Student: How does a binder grip a site where greasy helical side chains lie beside a loop of serine, proline and threonine, mixing surface that avoids water with groups that need hydrogen bonds? The target is an ArsR/SmtB family metalloregulator transcription factor from Actinomycetota.

Its sequence: MPKDLNCCSPLSDQRLSKPNTEQLAVGFAALSDPIRLKVFNIIASSPTEEVCACNLVKPVGRSQPTVSHHLKVLREAGLITSTKRGTWVWYRINTDRLSELRDVLR

The starting nanobody: QVQLQESGGGLVQAGGSLRLSCAASGSVSNINFMGWYRQAPGKEREFVAAIFWDGSTQYADSVKGRFTISRDNAKNTVYLQMNSLKPEDTAVYYCAVKLRGNLLKRYWGQGTQVTVSS

In silico complex, binder last:
């Protein structure tokens, strides 16, 4: 058994770079709110793979400004993408970004 | 692992009907929805209909009133009753399953051909 293994021993810092850690933290932070995770899950579970912003308010159970706030946080974290069609915005999961977060946890 | 077995495709004249079936087997205790998609030659796959674990349904506008999705929970099987078929419904029809808790993956069947002749 290591005789001098203690909490003060240096740890290797070669697993993640500083910029990569910061970018990953943005993604995980965006998913760490219960309401925002519900918004994300509704989009991820849509059979059409897209959800109109107009259809999110009722199933989320919050005001439209609150839902819009959560969508903004998810989009700025790169977890969803948006497309405007006429007067409405449509959202879908950014699967590449979500896979990056998954791969850290594997 | 989820395996999907589609059946019921074939050739039918315009105005006719077909009923598609899709049985899911394997690790299927947590199904979120089962659904149908279709792909005509040279076109992208498009959504047709889905039925969720709570029994609610969703349809593409192009099939509302003509197609009905239903489910047999005991057999993990969904059906697509297709009435008033039109030549533009000609496509390979694919069954899909989405499990709860898996945000990235849908399972797909091999497809069954539906051909509607005029």
């Amino acid at each position: 058994m290591p005789k001098d293994l203690n909490c003060c021993s240096p740890l290797s810092d070669q697993r993640l770079s500083k910029p990569n850690t910061e970018q990953l933290a943005v993604g995980f932070a965006a998913l760490s709110d219960p309401i925002r995770l519900k918004v994300f899950n509704i989009i991820a579970s849509s059979p059409t793979e897209e959800v109109c912003a107009c259809n999110l308010v009722k199933p989320v159970g919050r005001s439209q400004p609150t839902v819009s706030h959560h969508l903004k946080v998810l989009r700025e974290a790169g977890l969803i993408t948006s497309t405007k069609r006429g007067t409405w915005v449509w959202y879908r999961i950014n699967t590449d970004r979500l896979s990056e977060l998954r791969d850290v946890l594997r | 692992q989820v395996q999907l077995q589609e059946s019921g495709g074939g050739l039918v004249q315009a105005g006719g009907s077909l009923r598609l079936s899709c049985a899911a087997s394997g690790s299927v205790s947590n199904i979120n929805f089962m659904g149908w998609y279709r792909q005509a030659p040279g076109k992208e796959r498009e959504f047709v209909a889905a039925i969720f674990w709570d029994g609610s349904t969703q349809y593409a506008d192009s099939v509302k009133g003509r197609f009905t999705i239903s489910r047999d929970n005991a057999k993990n099987t969904v059906y697509l009753q297709m009435n008033s078929l039109k030549p533009e419904d000609t496509a390979v029809y694919y069954c899909a399953v989405k499990l709860r808790g898996n945000l990235l993956k849908r399972y797909w069947g091999q497809g069954t051909q539906v051909t509607v002749s005029s």

Tutor: Every structure and binding effect here comes from evaluating computer-modelled interfaces, with nothing measured. Numbering runs sequentially along each chain, not by an antibody scheme.

Initially, binder F33 in CDR1, A50 and F52 in CDR2, and framework F47 surround target P47, whose backbone hydrogen-bonds to binder Y37. The binder's CDR3 lays L103 and L104 against the target's helices.

Student: What happens with the binder mutations F33->Y and L103->D?

Tutor: F33 rests on target P47, and L103 on target F40, A44 and L98. Predicted affinity falls. No reliable pose emerges, but burying a carboxylate among nonpolar groups is a plausible cost.

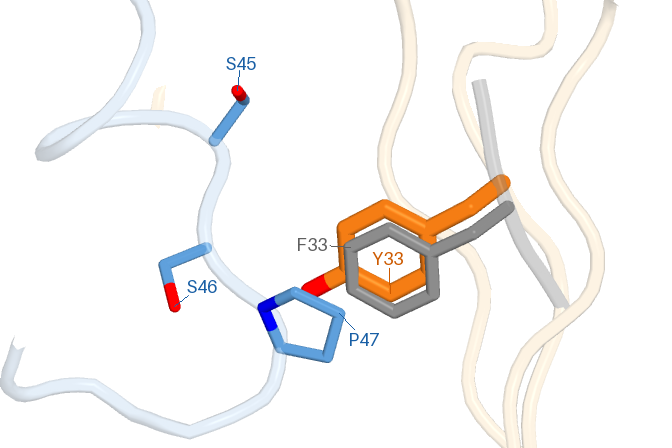
F33->Y beside target S45, S46 and P47, with the old side chain gray, the new one orange and target residues blue. Each close-up shows one of several predicted models, with close polar atoms joined by dashes; a bond that most other predictions lack is treated as absent in the text.

Student: And F33->L with F52->M?

Tutor: Both rings lie against target P47. Predicted affinity is lower than for the starting design. The geometry is uncertain, though aromatic faces generally suit proline, and both replacements lack one.

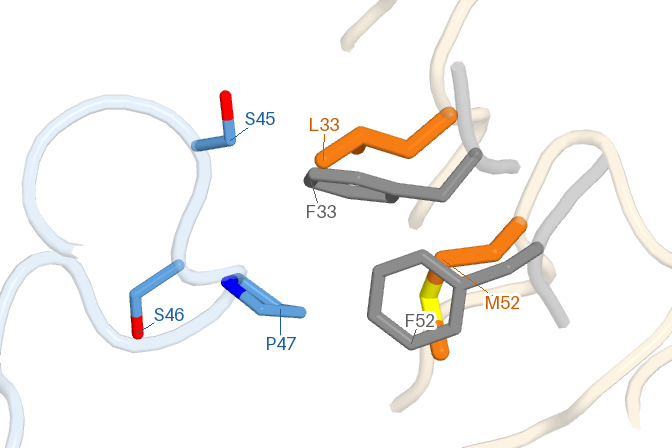
F33->L and F52->M near target S45, S46 and P47.

Student: What about N32->L with R106->A?

Tutor: N32 in CDR1 hydrogen-bonds to target S45. R106 in CDR3 hydrogen-bonds to the backbone of target S46 and P47 and touches target E49. Predicted affinity rises, making this candidate the current lead. L32 now leans on target S45, A106 has no lasting contact, and binder L103 leaves target F40. Perhaps the lost hydrogen bonds barely repay the cost of shedding water, but the contacts don't clearly explain the gain.

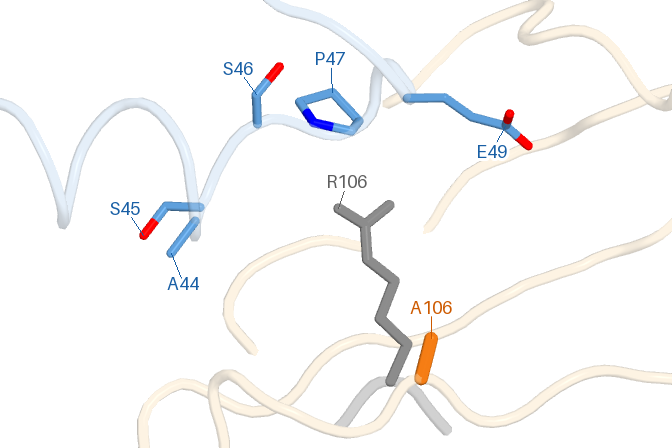
R106->A with target A44, S45, S46, P47 and E49.

Student: From there, what do L32->F and L103->M do?

Tutor: L32 touches target S45, and L103 target A44. The pair is predicted to weaken binding greatly. Without a dependable pose, crowding by the ring and the cost of ordering flexible methionine are only guesses.

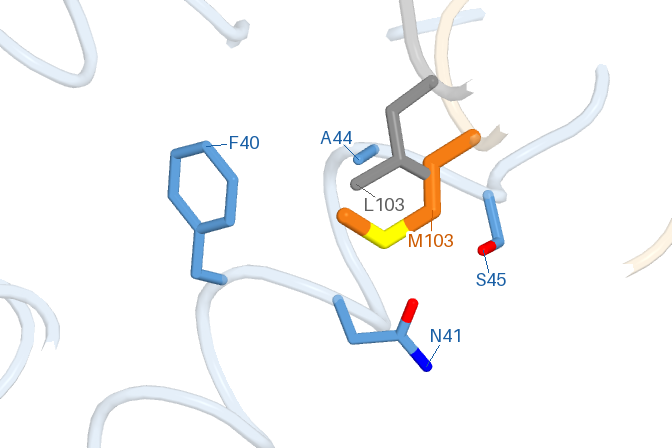
L103->M near target F40, N41, A44 and S45.

Student: How about A50->V with L103->D?

Tutor: A50 sits against target P47, and L103 against target A44. Predicted affinity falls steeply, and the binder's placement is unresolved. Valine may crowd the proline, while aspartate again brings charge to a largely nonpolar patch.

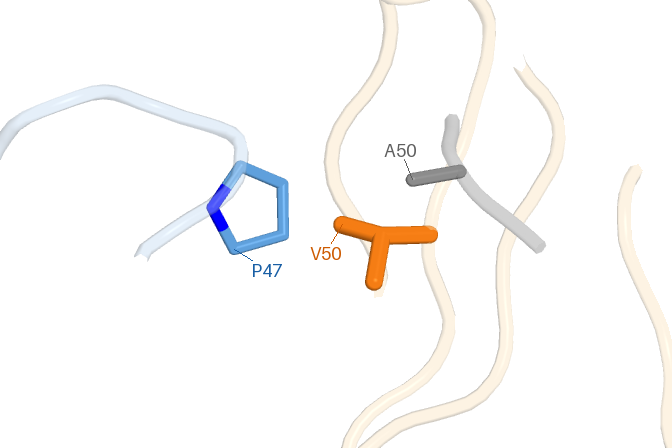
A50->V beside target P47.

Student: What does L104->I do alone?

Tutor: L104 lies along target T95, L98 and R102. Predicted affinity is essentially unchanged, so the current lead keeps leucine. I104 retains target L98 and R102 but loses T95, while binder L103 regains target F40. An equally large hydrophobic side chain seems acceptable.

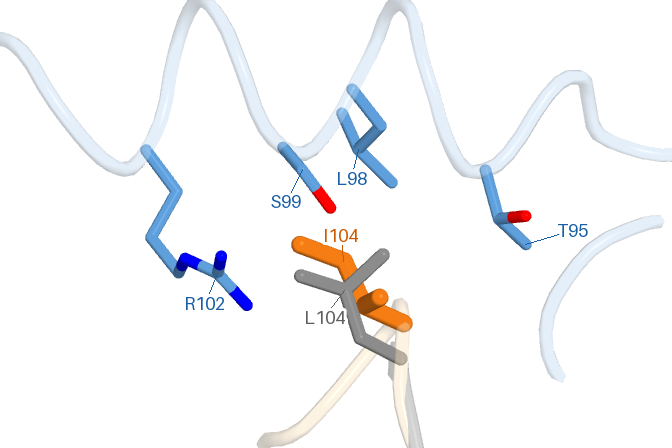
L104->I with target T95, L98, S99 and R102.

Student: And F33->Y together with A50->Y?

Tutor: F33 covers target S46 and P47, and A50 meets the same proline. This candidate is expected to hurt badly. No trustworthy pose shows why, but tyrosine may not fit where a methyl group does.

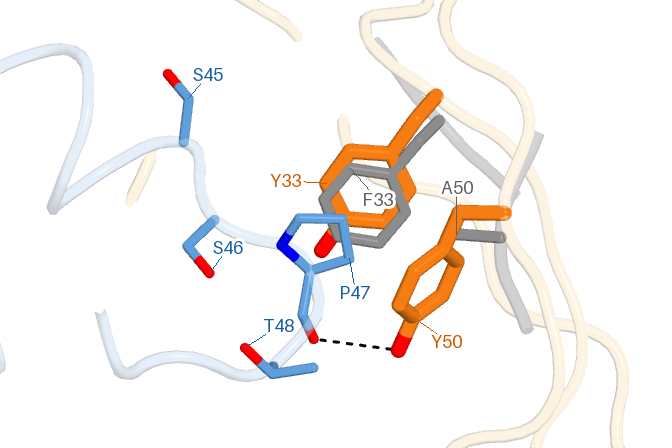
F33->Y and A50->Y around target S45, S46, P47 and T48.

Student: What comes of F33->K with L104->V?

Tutor: F33 contacts target S46 and P47, and L104 target T95, L98 and R102. Predicted affinity is far lower, with the arrangement left uncertain. Lysine removes a ring from the loop and valine shortens the reach toward the helix, so both contact areas may suffer.

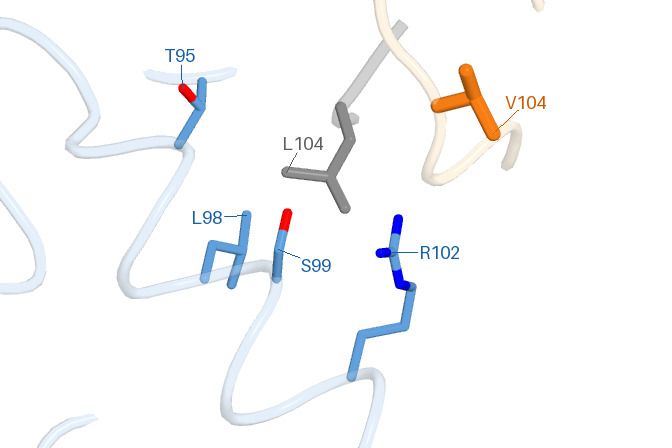
L104->V, overlaid on the earlier design's pose, near target T95, L98, S99 and R102.

Student: What does L103->W do alone?

Tutor: In the current lead, L103 rests on target A44. The mutation is predicted to strengthen binding and is carried forward. W103 spans target L37, F40, A44 and L98 and hydrogen-bonds to target N41. The indole probably suits this patch because it covers more nonpolar surface while offering an NH to a polar neighbour.

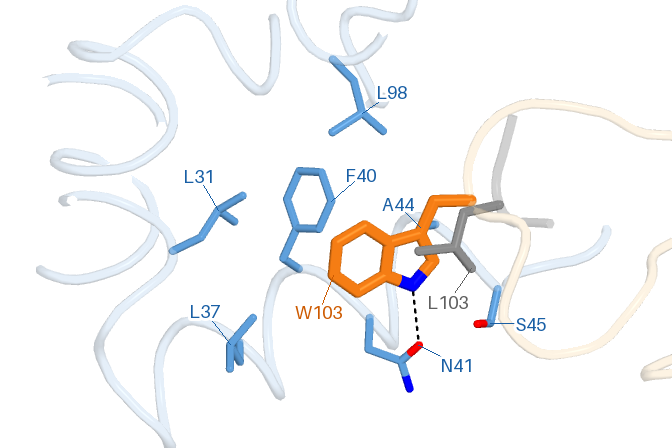
L103->W among target L31, L37, F40, N41, A44, S45 and L98.

Student: How do F33->G and G101->Y fare?

Tutor: F33 lies on target S46 and P47, while G101 in CDR3 has no regular partner. They are predicted to diminish binding sharply, and no pose is convincing. Glycine strips away the ring at the proline, and tyrosine might distort CDR3.

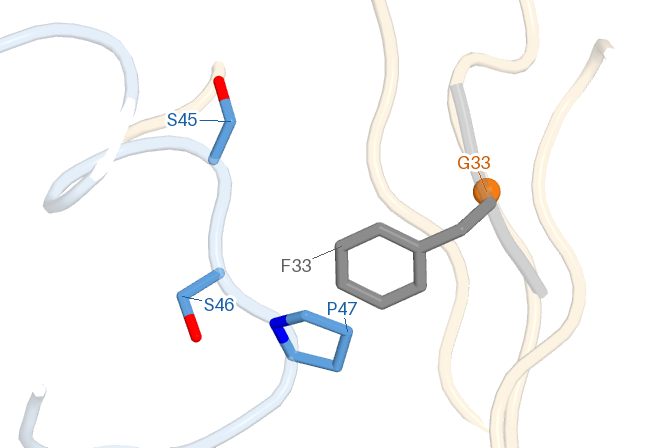
F33->G, overlaid on the earlier design's pose, beside target S45, S46 and P47.

Student: And F52->D with K98->R?

Tutor: F52 presses on target P47, and K98 in CDR3 grazes target A44. Predicted affinity falls a long way. D52 makes no stable contact, while R98 still grazes target A44. Lost proline packing is the likelier cause, although neither mutation is tested alone.

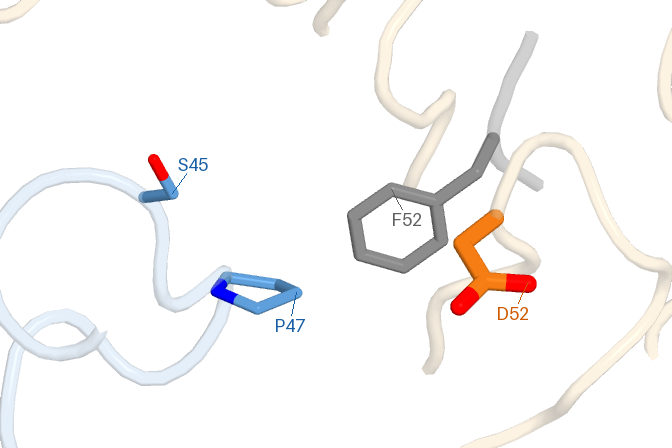
F52->D near target S45 and P47.

Student: What about A50->G with F52->I?

Tutor: Both original residues flank target P47. Predicted affinity is much lower. The pose is unsettled, but removing a methyl group and a flat ring could dismantle the proline's pocket.

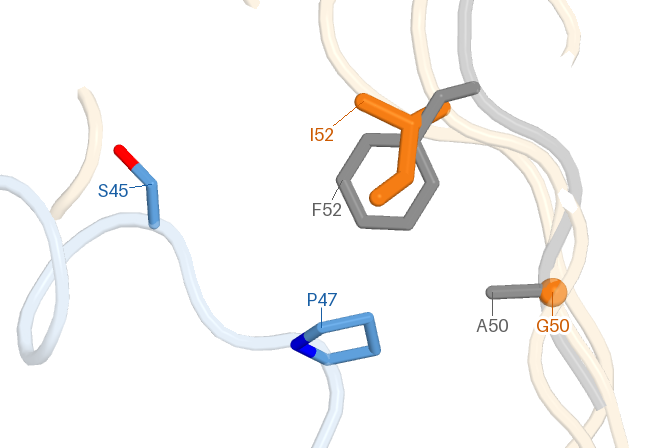
F52->I and A50->G, overlaid on the earlier design's pose, near target S45 and P47.

Student: What happens with L104->N?

Tutor: L104 now touches target T95, L98, S99 and R102. The mutation is predicted to weaken binding severely. N104 keeps only target T95. Asparagine is roughly leucine's size but polar, and isoleucine is tolerated, so this position apparently needs hydrophobic bulk.

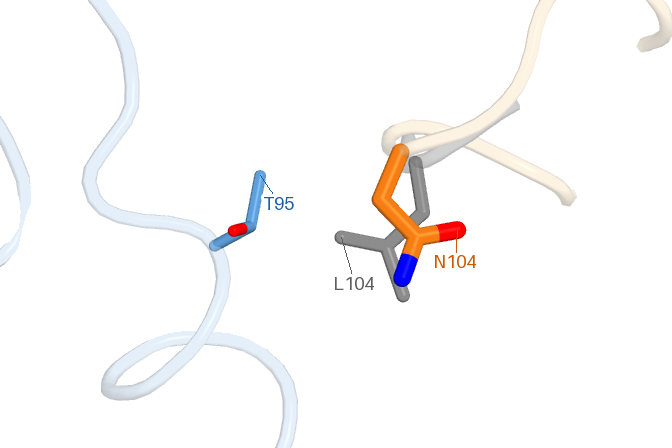
L104->N beside target T95, with the old binder overlaid on the new pose.

Student: And A50->Y with Q58->D?

Tutor: A50 meets target P47, and Q58 in CDR2 brushes target P47 and T48. The pair is expected to hurt greatly. No clear pose results, so overfilling at position 50 is a suspicion, and the added charge could also matter.

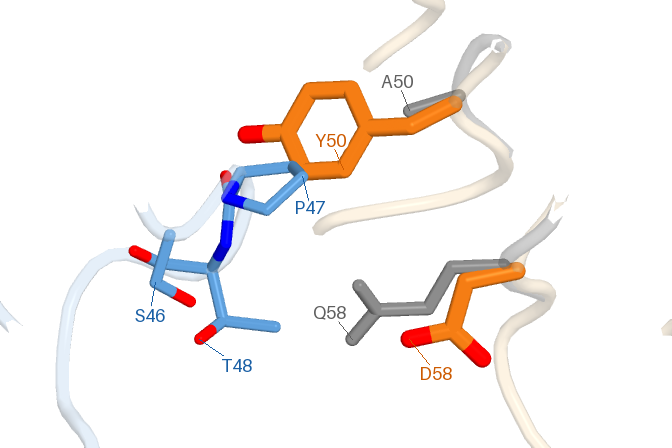
A50->Y and Q58->D, overlaid on the earlier design's pose, near target S46, P47 and T48.

Student: How about V28->T with F33->W?

Tutor: V28 in CDR1 has no persistent contact, and F33 covers target S46 and P47. This candidate is predicted to boost binding and becomes the current lead. T28 remains unengaged. W33 keeps target P47 and hydrogen-bonds to the backbone of target S45, though binder Y37 loses its packing against the proline. Tryptophan plausibly combines an aromatic face with a well-placed donor, but its effect is not isolated.

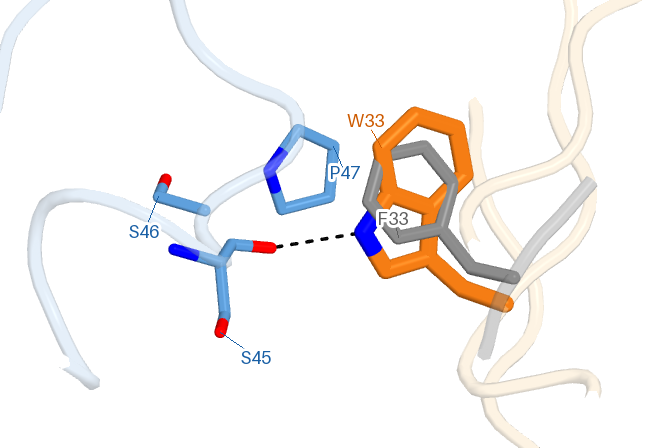
F33->W beside target S45, S46 and P47.

Student: What does F52->Y do?

Tutor: F52 sits against target P47. Predicted affinity stays about level, and phenylalanine is retained. Y52 makes the same contact, suggesting that the ring does the work and the hydroxyl adds little.

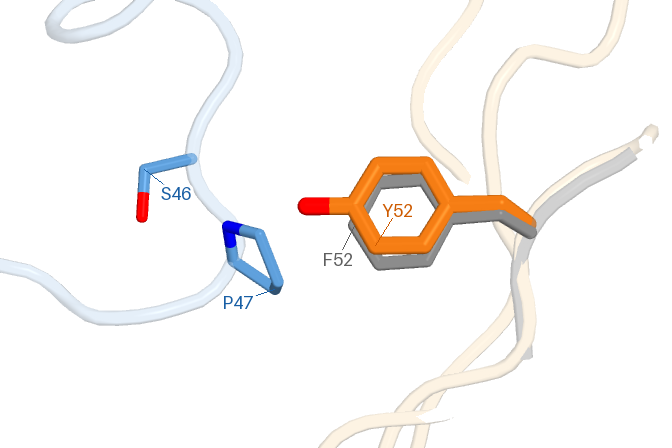
F52->Y near target S46 and P47.

Student: And K98->H with W103->I?

Tutor: K98 skims target A44 and S45. W103 covers target L37, F40, A44 and L98 and hydrogen-bonds to target N41. Predicted affinity falls sharply. The new contacts cannot be placed, but isoleucine lacks both the indole's breadth and its donor, which may explain part of the loss.

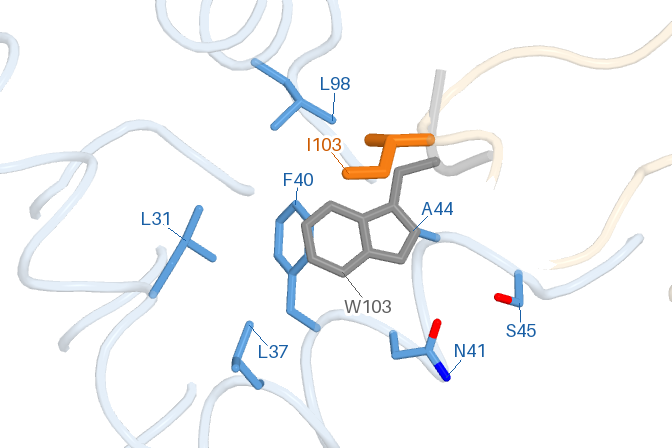
W103->I, overlaid on the earlier design's pose, among target L31, L37, F40, N41, A44, S45 and L98.

Student: What comes of W53->S with N102->E?

Tutor: Neither W53 in CDR2 nor N102 in CDR3 consistently touches the target. Predicted affinity is higher, so both mutations join the current lead. Neither replacement makes a lasting contact either, leaving the gain unexplained.

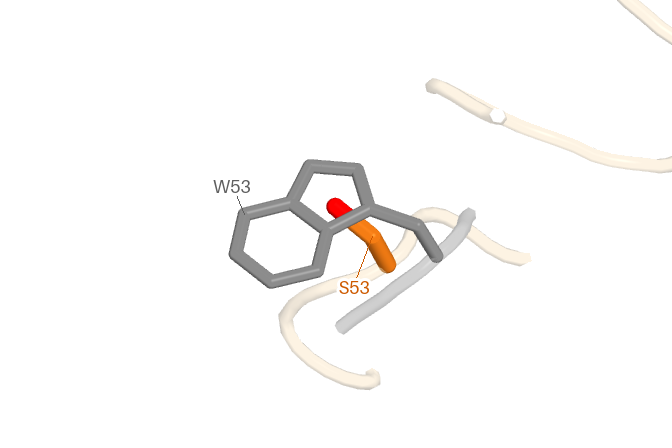
W53->S, with no target residue close enough to be drawn.

Student: How do L32->T and K98->F fare?

Tutor: L32 now only brushes target S45, and K98 lightly touches target A44 and S45. Together the mutations are predicted to diminish binding greatly. There is no reliable pose, and such faint contacts explain little; a change in loop shape is possible.

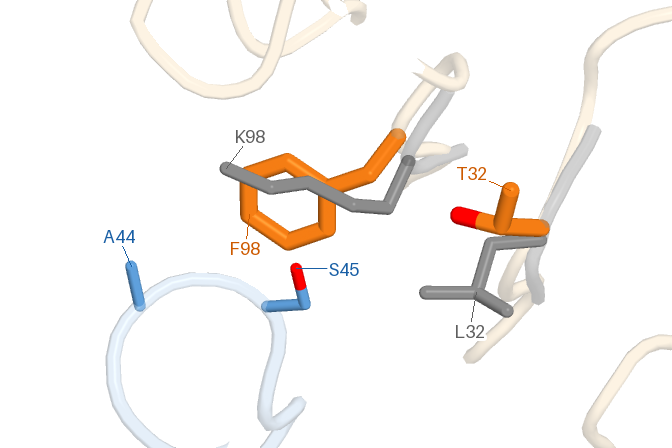
K98->F and L32->T, overlaid on the earlier design's pose, near target A44 and S45.

Student: Which candidate is best overall?

Tutor: The one carrying V28->T, N32->L, F33->W, W53->S, N102->E, L103->W and R106->A. Its predicted affinity is far higher than the starting design's, and its interface is modelled with confidence.

Its sequence: QVQLQESGGGLVQAGGSLRLSCAASGSTSNILWMGWYRQAPGKEREFVAAIFSDGSTQYADSVKGRFTISRDNAKNTVYLQMNSLKPEDTAVYYCAVKLRGEWLKAYWGQGTQVTVSS

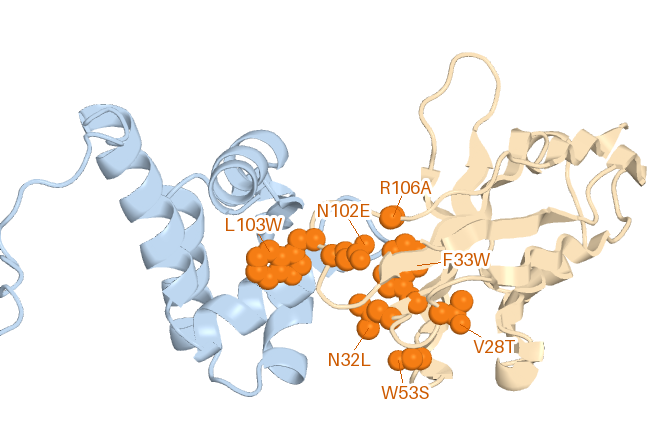
The whole final complex, with the target pale blue, the binder pale orange and side chains that differ from the start as orange spheres.

Student: So what does this target want from a binder?

Tutor: The predictions favor two grips. One is a largely aromatic pocket around target P47, built from binder W33, F47, F52 and the small A50, with hydrogen bonds from binder W33 and Y37 to the loop's backbone. Tyrosine serves about equally at position 52.

The other lies on the helices. Binder position 103 favors tryptophan, which covers the nonpolar patch and hydrogen-bonds to target N41. Position 104 favors leucine or isoleucine against target L98 and R102.

The predictions argue against polar asparagine at binder position 104. They also discourage aspartate at 103, losing the rings at 33 and 52, and replacing A50 or K98, though those warnings rest on paired mutations and are less certain for any single residue.